A glutamate on a short helix of the target, a CENP-V/GFA domain-containing protein from leotiomyceta, lay at the heart of the site, within reach of both chains of an antibody Fv. The structures and binding effects described here were all computed, and none was measured.

Target sequence: MQVGGCSIESVTTTTGSCLCNACTYAYTGSPALKAICHCISCRKISGGSNTVNYAVPEGNFSVTGGSPKSFSKDHEYGMVLTVFFCPDCGSTLWKEATAEQLKGFKLVQAGTLTESEKLDDGVDAEFYTTTRVPWLVALSGVDKRAEF

Starting design: VH: QVQLQQSDAELVKPGASVKISCKASGYTSNKLITHWAKQKPEQGLEWIGYINPKNGKGKYNEKFKGKATLTADKSSSTAYMQLNSLTSEDSAVYFCKREDQEHWGQGTTLTVSS VL: DIQMTQSPASLSVSVGETVTITCRASENIYGFLAWYQQKQGKSPQLLVYAASQLADGVPSRFSGSGSGTQYSLKINSLQSEDFGSYYCQHTLSYPFTFGGGTRLEIK

Predicted complex (target, then binder):
């Protein structure tokens, strides 16, 4: 079976959805990076202390149901940050950014994965650690960076 | 399409300064970071740094701190790189690139000759 | 700073051959890597971003792969327009360093 112009013989497919299941997506293979972002924008995006992001190469990602809406905002580093969310329930499904560092990735919001246990595997890195809330302990054994 | 137009080639004397420009045509390009790179003949590419037009701040490769000063004029969609205290080691082609596009400016050749 | 070690420095090959160029990063760059092609006298042109994603208009004979610290650009069935120089660049954290380049020449 061919998907996206590559041969797939034993490729894992991961799915996700919004709270109401109207918007769904899928990606093939593994994320390139799993990271927690502690920046203030991510607090507002999640409504919590951070976001958990799976950086998926854009060629491996597809919307499989519904029509997510987007909102774009100029970020202080000169990039444009775009969040994609369900217009019915408001769940943020993924983010994109124009920064060179993030070019070519969909930043999947890991809390929207269908198989919630995939989060049990942990993350590779924490970003914007200078704004980590003090009541969250820094994760051991992961890369830590003050900026993205 | 958005295009990046760099200023013309320069021939200058050692010790002088030069200011290279990179103008973007296209509305959205005035919002985005401009990166700069250096390429000497027979040598590879080196990243110099970037300039953020929104806040006037940038980041520099340590190698180019004190040599290069990056600025931007948001109203004209133009980024600038000033190179100071020029020596023959600064003779190179200098490229700009905006984060909103996949290709680079055409390059500006700088020749520092006594 | 993350250093990129690119090999080989040059290759002489014939049209129709398959070429592989490699870059090794001094630390994990998580697929945050681009490949550029540069023709003589021209500016660099993006071929691959995010380690494996082809830029628009790039022929399918080009492919990028790799993870961690090891990355490759492969050119299948090389064409005459593919001769020139190739560079990798990581985009994980500043400074965004380039590999030393690979000059691909006609045998």
């Amino acid at each position: 079976m061919q998907v996206g112009g590559c041969s797939i013989e034993s490729v894992t497919t991961t799915t996700g959805s919004c709270l109401c299941n109207a918007c769904t997506y899928a990606y093939t293979g593994s994320p390139a990076l799993k990271a927690i972002c502690h920046c203030i924008s991510c607090r507002k995006i999640s409504g919590g202390s951070n976001t958990v992001n799976y950086a998926v190469p854009e060629g491996n990602f597809s919307v499989t149901g519904g029509s997510p809406k987007s909102f774009s905002k100029d970020h202080e580093y000169g990039m444009v940050l775009t969040v994609f969310f369900c217009p019915d329930c408001g769940s943020t499904l993924w983010k994109e950014a124009t920064a060179e560092q993030l070019k070519g990735f969909k930043l999947v919001q890991a809390g929207t994965l269908t198989e919630s246990e995939k989060l049990d595997d942990g993350v590779d890195a924490e970003f914007y650690t200078t704004t980590r809330v003090p009541w969250l302990v820094a994760l051991s054994g992961v890369d830590k960076r003050a900026e993205f | 399409q958005v295009q990046l137009q760099q200023s013309d080639a320069e021939l200058v004397k050692p010790g002088a300064s030069v200011k290279i420009s990179c103008k973007a045509s296209g509305y959205t390009s005035n919002k985005l970071i401009t990166h700069w790179a250096k390429q000497k003949p027979e040598q590879g590419l080196e990243w110099i740094g970037y300039i953020n037009p929104k806040n006037g701040k940038g980041k520099y490769n340590e190698k180019f701190k004190g040599k290069a000063t990056l600025t931007a004029d948001k109203s004209s969609s133009t980024a600038y790189m000033q190179l100071n205290s020029l020596t023959s080691e600064d003779s190179a082609v200098y490229f700009c690139k905006r984060e909103d596009q996949e290709h680079w400016g055409q390059g500006t050749t700088l020749t520092v000759s006594s | 700073d993350i250093q990129m070690t690119q090999s080989p420095a040059s290759l002489s090959v014939s049209v129709g051959e398959t070429v592989t160029i490699t870059c090794r990063a001094s630390e994990n760059i998580y697929g945050f890597l681009a490949w550029y092609q540069q023709k003589q006298g021209k500016s660099p042109q993006l071929l691959v971003y995010a380690a494996s994603q082809l830029a628009d208009g790039v022929p399918s004979r080009f492919s990028g792969s790799g993870s961690g610290t090891q990355y490759s650009l492969k050119i299948n069935s090389l064409q005459s327009e593919d001769f020139g120089s190739y560079y990798c660049q990581h985009t994980l954290s500043y400074p965004f360093t380039f590999g030393g380049g690979t000059r691909l020449e006609i045998k």

Binder residues are labelled VH or VL and numbered sequentially along each chain; unlabelled residues belong to the target. At the start, the helix glutamate, Glu100, formed a salt bridge with VH Lys97 and packed against VH Glu99, VL Thr91 and VL Phe96. Each trial altered the current lead, initially the starting design.

In trial 1, VL Tyr30Phe was predicted to diminish binding and was dropped. This CDR-L1 ring still packed on Leu33 and Asp124, but removing its hydroxyl cost the hydrogen bond to Asp143, and the salt bridge between VL Glu27 and Arg145 also disappeared. The acidic Asp143 probably favored a hydrogen-bond donor nearby.

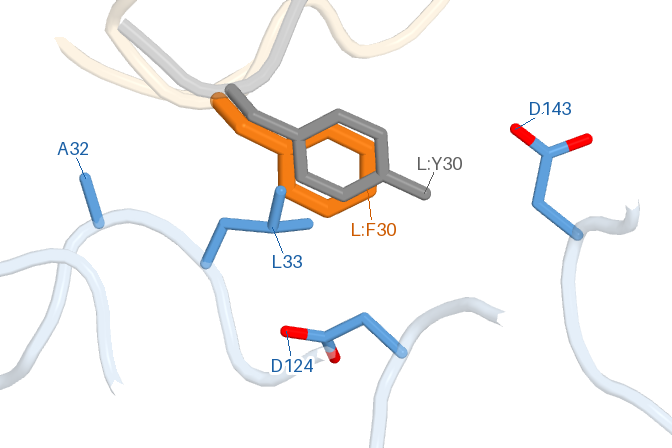
VL Tyr30Phe, with the old side chain in gray, the new one in orange, and target Ala32, Leu33, Asp124 and Asp143 in blue. Each close-up shows one of several predicted models, with close polar atoms joined by dashes; the discussion ignores those that don't recur across predictions.

Trial 2, VH Glu99Asp, was expected to enhance affinity and became the current lead. The CDR-H3 residue still packed on Ala99 and Glu100, while its hydrogen bond to the Glu100 backbone now came from its own backbone. The shorter side chain may have fitted better, although the like charges remained close.

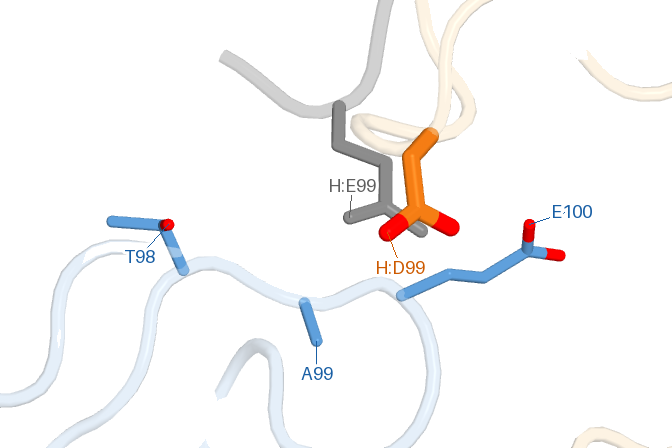
VH Glu99Asp beside Thr98, Ala99 and Glu100.

Trial 3 combined VH Asn52Thr + VH Asp99Thr + VL Tyr30Phe + VL Tyr49His, which was predicted to diminish binding sharply and was rejected. The original residues had hydrogen-bonded to the Glu76 backbone, the Glu100 backbone, Asp143 and Glu58, respectively. The variant could not be placed reliably on the target, so its contacts were unknown, and only VL Tyr30Phe had been tested alone.

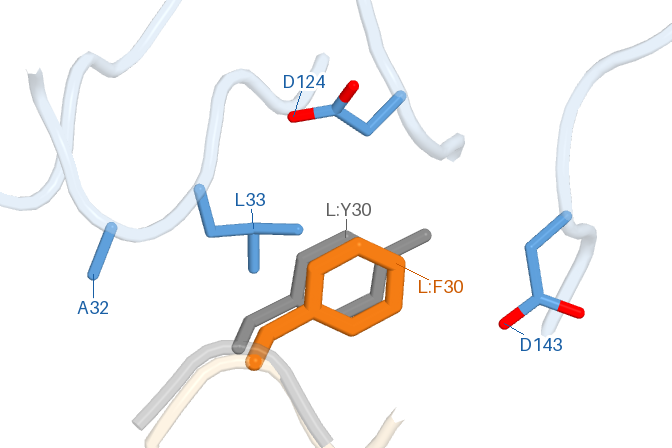
VL Tyr30Phe near Ala32, Leu33, Asp124 and Asp143.

With VL Leu92Tyr, trial 4 was predicted to boost binding and supplied the next lead. In CDR-L3, leucine had offered only a backbone hydrogen bond to Gln101. Tyrosine kept it, packed on Leu33 and Arg145, and hydrogen-bonded to Asp143. A ring tipped with a hydroxyl apparently suited this mixed nonpolar and charged surface, outweighing the loss of the VL Glu27 salt bridge to Arg145.

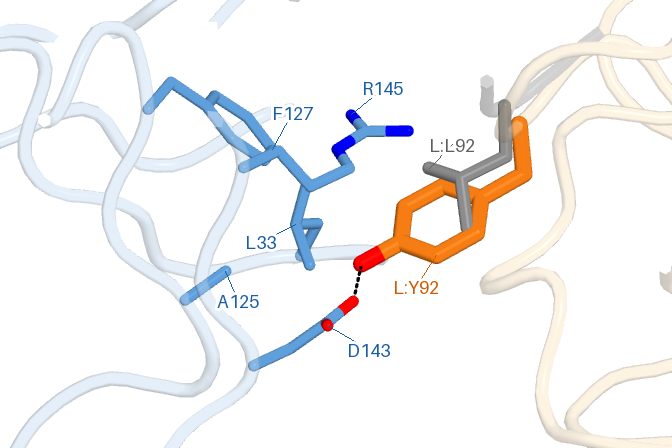
VL Leu92Tyr among Leu33, Ala125, Phe127, Asp143 and Arg145.

In trial 5, VH Tyr50Asn + VL Phe32Tyr + VL Phe96Gln was expected to reduce affinity, and the current lead stood. VH position 50 lost a marginal contact with Glu147, and VL Tyr32 kept Leu33, Gln101 and Phe105 but lost Phe148. VL Gln96 exchanged ring packing on Glu100 and Gln101 for a hydrogen bond to Glu100. Reduced packing was a plausible cause, though no change was isolated.

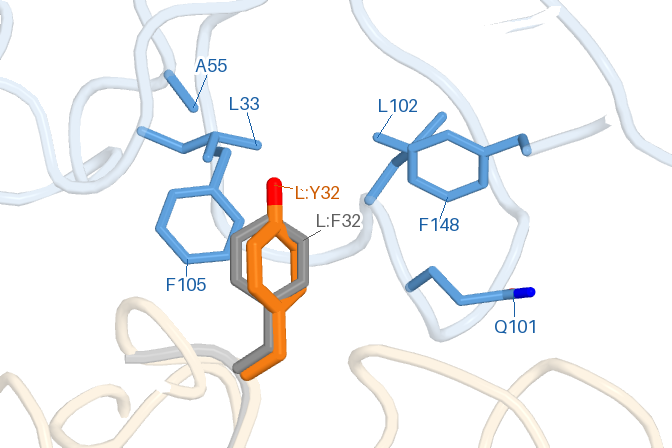
VL Phe32Tyr with Leu33, Gln101, Leu102, Phe105 and Phe148.

VL Thr91Val, in trial 6, was expected to enhance affinity and was carried forward. Swapping a hydroxyl for a methyl extended this CDR-L3 residue's packing from Glu100 to Gln101, and VH Gln101 gained a hydrogen bond to the Glu100 backbone. The position seemed to favor nonpolar contact with the carbon portions of these polar residues.

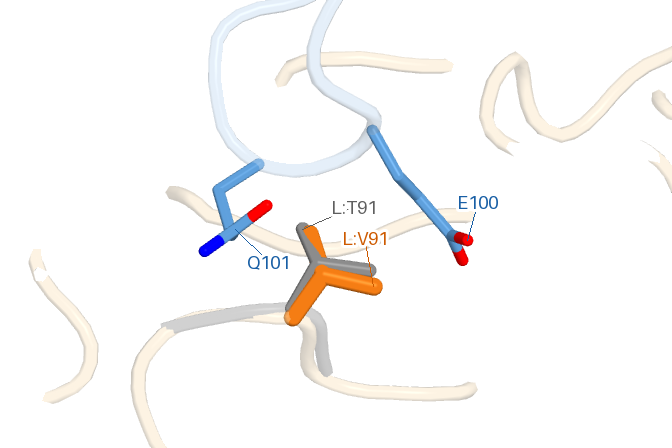
VL Thr91Val against Glu100 and Gln101.

Trial 7 introduced VL Tyr30Trp + VL Tyr49Ala + VL Gln53Arg + VL Ser93Tyr; a large reduction in affinity was expected, and the set was discarded. VL Trp30 packed much as tyrosine had, but VL Ala49 gave up the Glu58 hydrogen bond and packing on Glu58, Lys103 and Gly104. At VL position 53, the hydrogen bond moved from the backbone of Gly59 to that of Lys103. VL Tyr93 traded an Arg145 hydrogen bond for broader contact extending to Phe148, while VH lost hydrogen bonds to Glu100. Losses around Glu58 and Glu100 may have dominated.

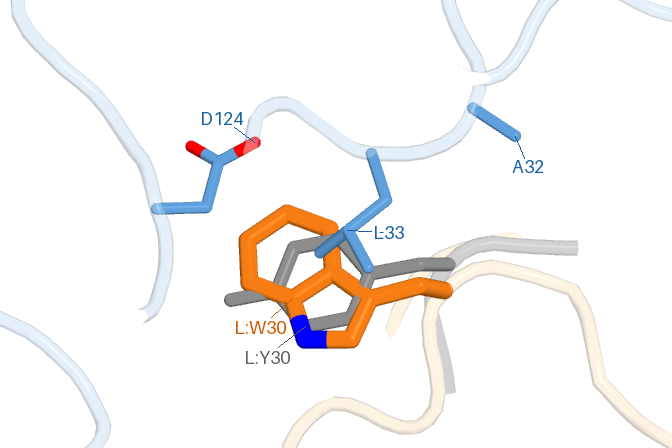
VL Tyr30Trp beside Ala32, Leu33 and Asp124.

For trial 8, VH Ile33Val + VL Tyr49Phe + VL Tyr92Arg was predicted to diminish binding greatly and was not kept. VH Val33 lost the packing on Gly78, and VL Phe49 retained its packing but could not hydrogen-bond to Glu58. VL Arg92 formed a salt bridge with Asp143, but lost the Phe127 contact and brought positive charge close to Arg145. Any of these could have contributed.

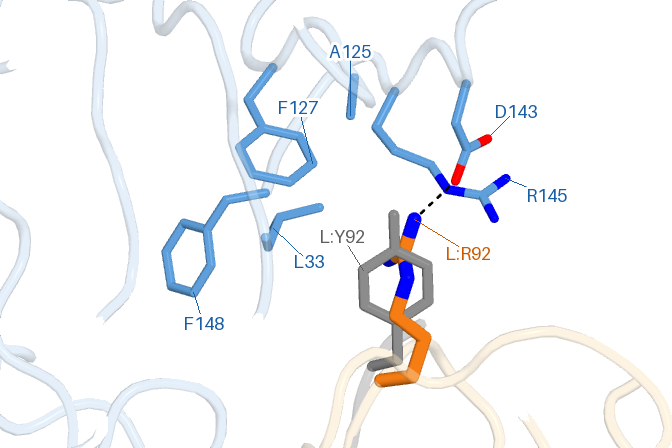
VL Tyr92Arg with Leu33, Phe127, Asp143, Arg145 and Phe148.

Trial 9 tested VH Asp99Ile + VL Tyr30Asn + VL Val91His + VL Phe96His, which was expected to reduce affinity severely, leaving the current lead in place. All the replaced residues except VL Tyr30 had packed on Glu100, so crowding or poor packing there was possible. No dependable model of the complex emerged to show it.

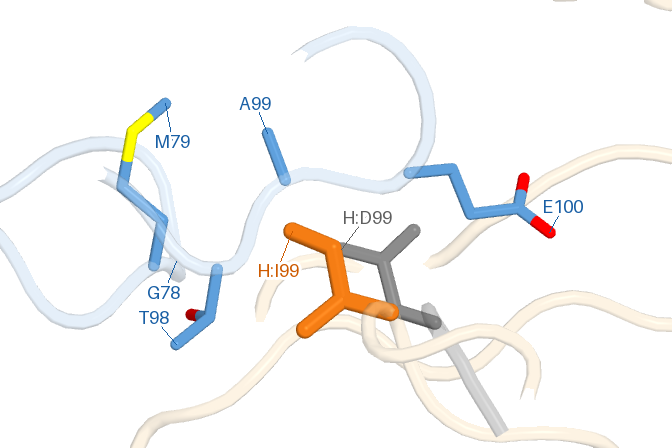
VH Asp99Ile near Gly78, Met79, Thr98, Ala99 and Glu100.

The single change of trial 10, VL Tyr92Glu, was predicted to diminish binding substantially and was rejected. Glutamate gained a salt bridge with Arg145 but surrendered the Phe127 packing and Asp143 hydrogen bond, and VL Phe32 lost contact with Phe148. Together with trial 8, this suggested that a neutral ring suited the adjacent opposite charges better than a side chain attracting one and repelling the other.

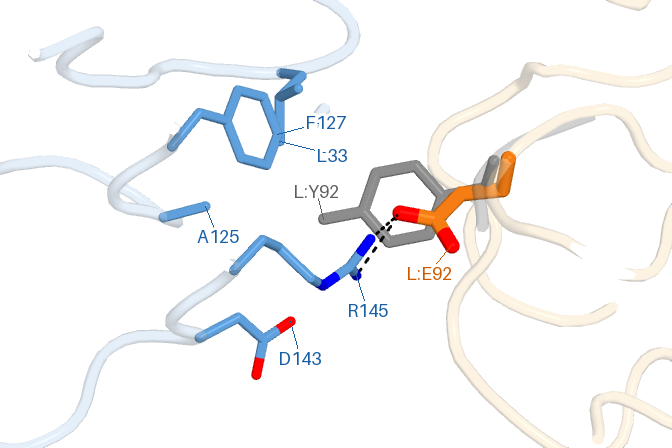
VL Tyr92Glu among Leu33, Ala125, Phe127, Asp143 and Arg145.

In trial 11, VH Lys31Ser + VH Ile33Lys + VL Gly31Glu + VL Phe32Met was predicted to boost binding and became the current lead. In CDR-H1, VH Ser31 gave up a salt bridge with Asp74, but VH Lys33 added backbone-directed hydrogen bonds to Tyr77 and Gly78. VH Ser29 and VH Lys54 gained hydrogen bonds to Asp74, and VH Leu32 packed on Met79. VL Glu31 reached Ala32, whereas VL Met32 kept Gln101, Phe105 and Phe148 but lost Leu33 and Leu102. Closer VH engagement may have explained the gain, though the changes were not separated.

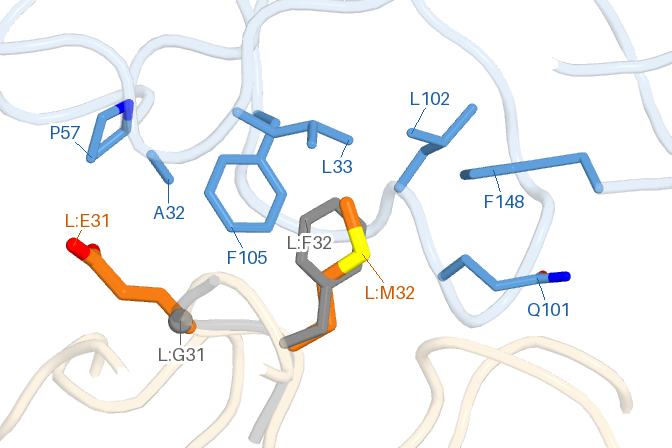
VL Phe32Met and VL Gly31Glu with Ala32, Leu33, Gln101, Phe105 and Phe148.

Trial 12, VH Asn52Thr + VH Lys59Asn + VH Asp99His + VL Glu31Phe, was expected to leave affinity about unchanged and was not adopted. VH Thr52 traded the Glu76 backbone hydrogen bond for packing on Gly78, and VH Asn59 lost the Glu147 salt bridge. VH His99 shed both the charge conflict and the hydrogen bonds with Glu100, which gained a salt bridge to VH Lys33. VL Phe31 still packed on Ala32. Gains and losses apparently balanced.

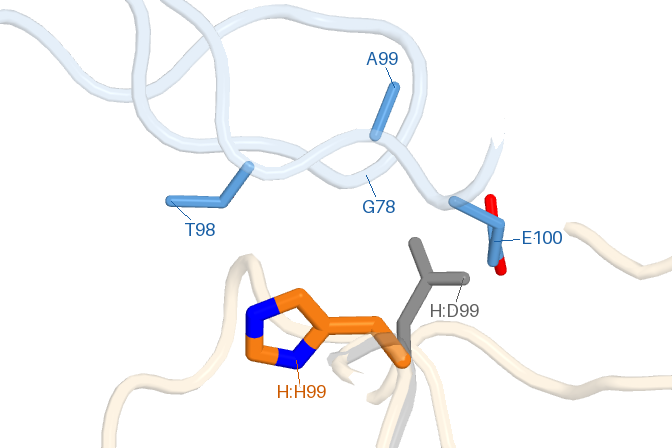
VH Asp99His beside Gly78, Thr98, Ala99 and Glu100.

Little difference in binding was predicted for VH Glu102Asp in trial 13, so the current lead remained. The shorter CDR-H3 acid lost its salt bridge with Lys103, and the VH His35 hydrogen bond to Glu100 disappeared. Neither contact seemed essential.

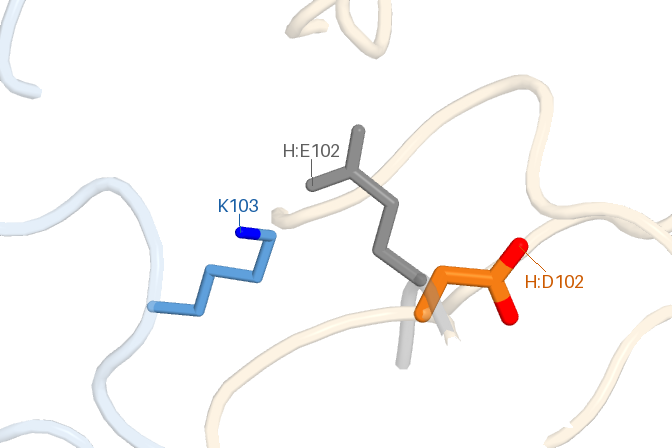
VH Glu102Asp near Lys103.

Trial 14 brought together VH Asp100Gly + VH Glu102Asp + VL Ile29Val, which was expected to enhance affinity and was retained. VH Asp100 had only grazed Thr98 and Lys103, whereas glycine hydrogen-bonded through its backbone to Thr98 and Glu100, as some neighboring bonds to Glu100 lapsed. VH Asp102 now held the Lys103 salt bridge, VL position 29 remained without steady target contact, and VL Tyr94 gained a hydrogen bond to Gln101. Glycine may have let CDR-H3 settle closer, but it was never tested alone.

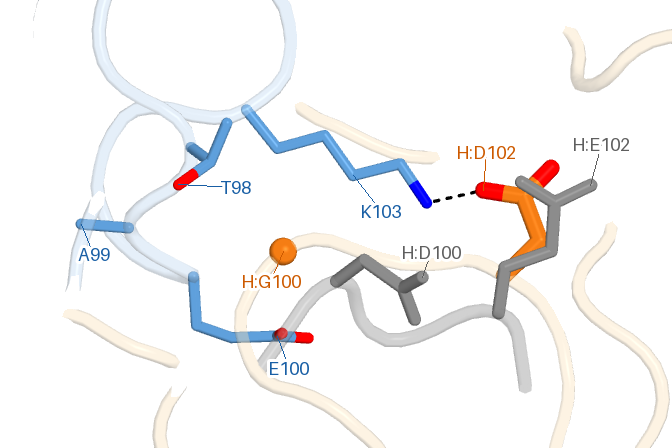
VH Asp100Gly and VH Glu102Asp with Thr98, Ala99, Glu100 and Lys103.

The trial 14 design was the best overall, with a confidently modelled interface and far stronger predicted binding than the start. It carried the changes from trials 2, 4, 6, 11 and 14.

Final design: VH: QVQLQQSDAELVKPGASVKISCKASGYTSNSLKTHWAKQKPEQGLEWIGYINPKNGKGKYNEKFKGKATLTADKSSSTAYMQLNSLTSEDSAVYFCKRDGQDHWGQGTTLTVSS VL: DIQMTQSPASLSVSVGETVTITCRASENVYEMLAWYQQKQGKSPQLLVYAASQLADGVPSRFSGSGSGTQYSLKINSLQSEDFGSYYCQHVYSYPFTFGGGTRLEIK

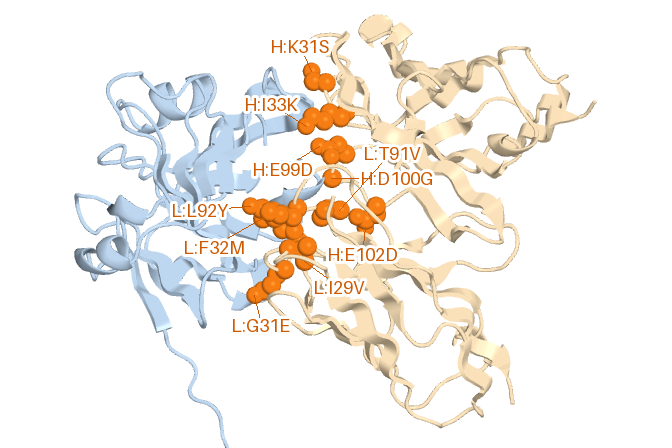
The whole final complex, with the target in pale blue, the binder in pale orange, and side chains differing from the start as orange spheres.

Overall, the predictions favored a binder that enclosed Glu100 and Gln101 with nonpolar VL Val91 and VL Phe96, a positive VH Lys97, and backbone hydrogen bonds from CDR-H3, where aspartate outperformed glutamate at VH position 99. They also favored tyrosine at VL position 92, packing on Phe127 and Arg145 while hydrogen-bonding to Asp143, and tyrosine over phenylalanine at VL position 30. Support for VH Gly100, and for VH Ser31 and VH Lys33 along the Asp74 to Met79 segment, came only from combined changes. The predictions disfavored charge at VL position 92, most clearly glutamate, and every combination that replaced VL Tyr49 and its hydroxyl facing Glu58. A new salt bridge was not enough to offset lost ring packing and hydrogen bonding.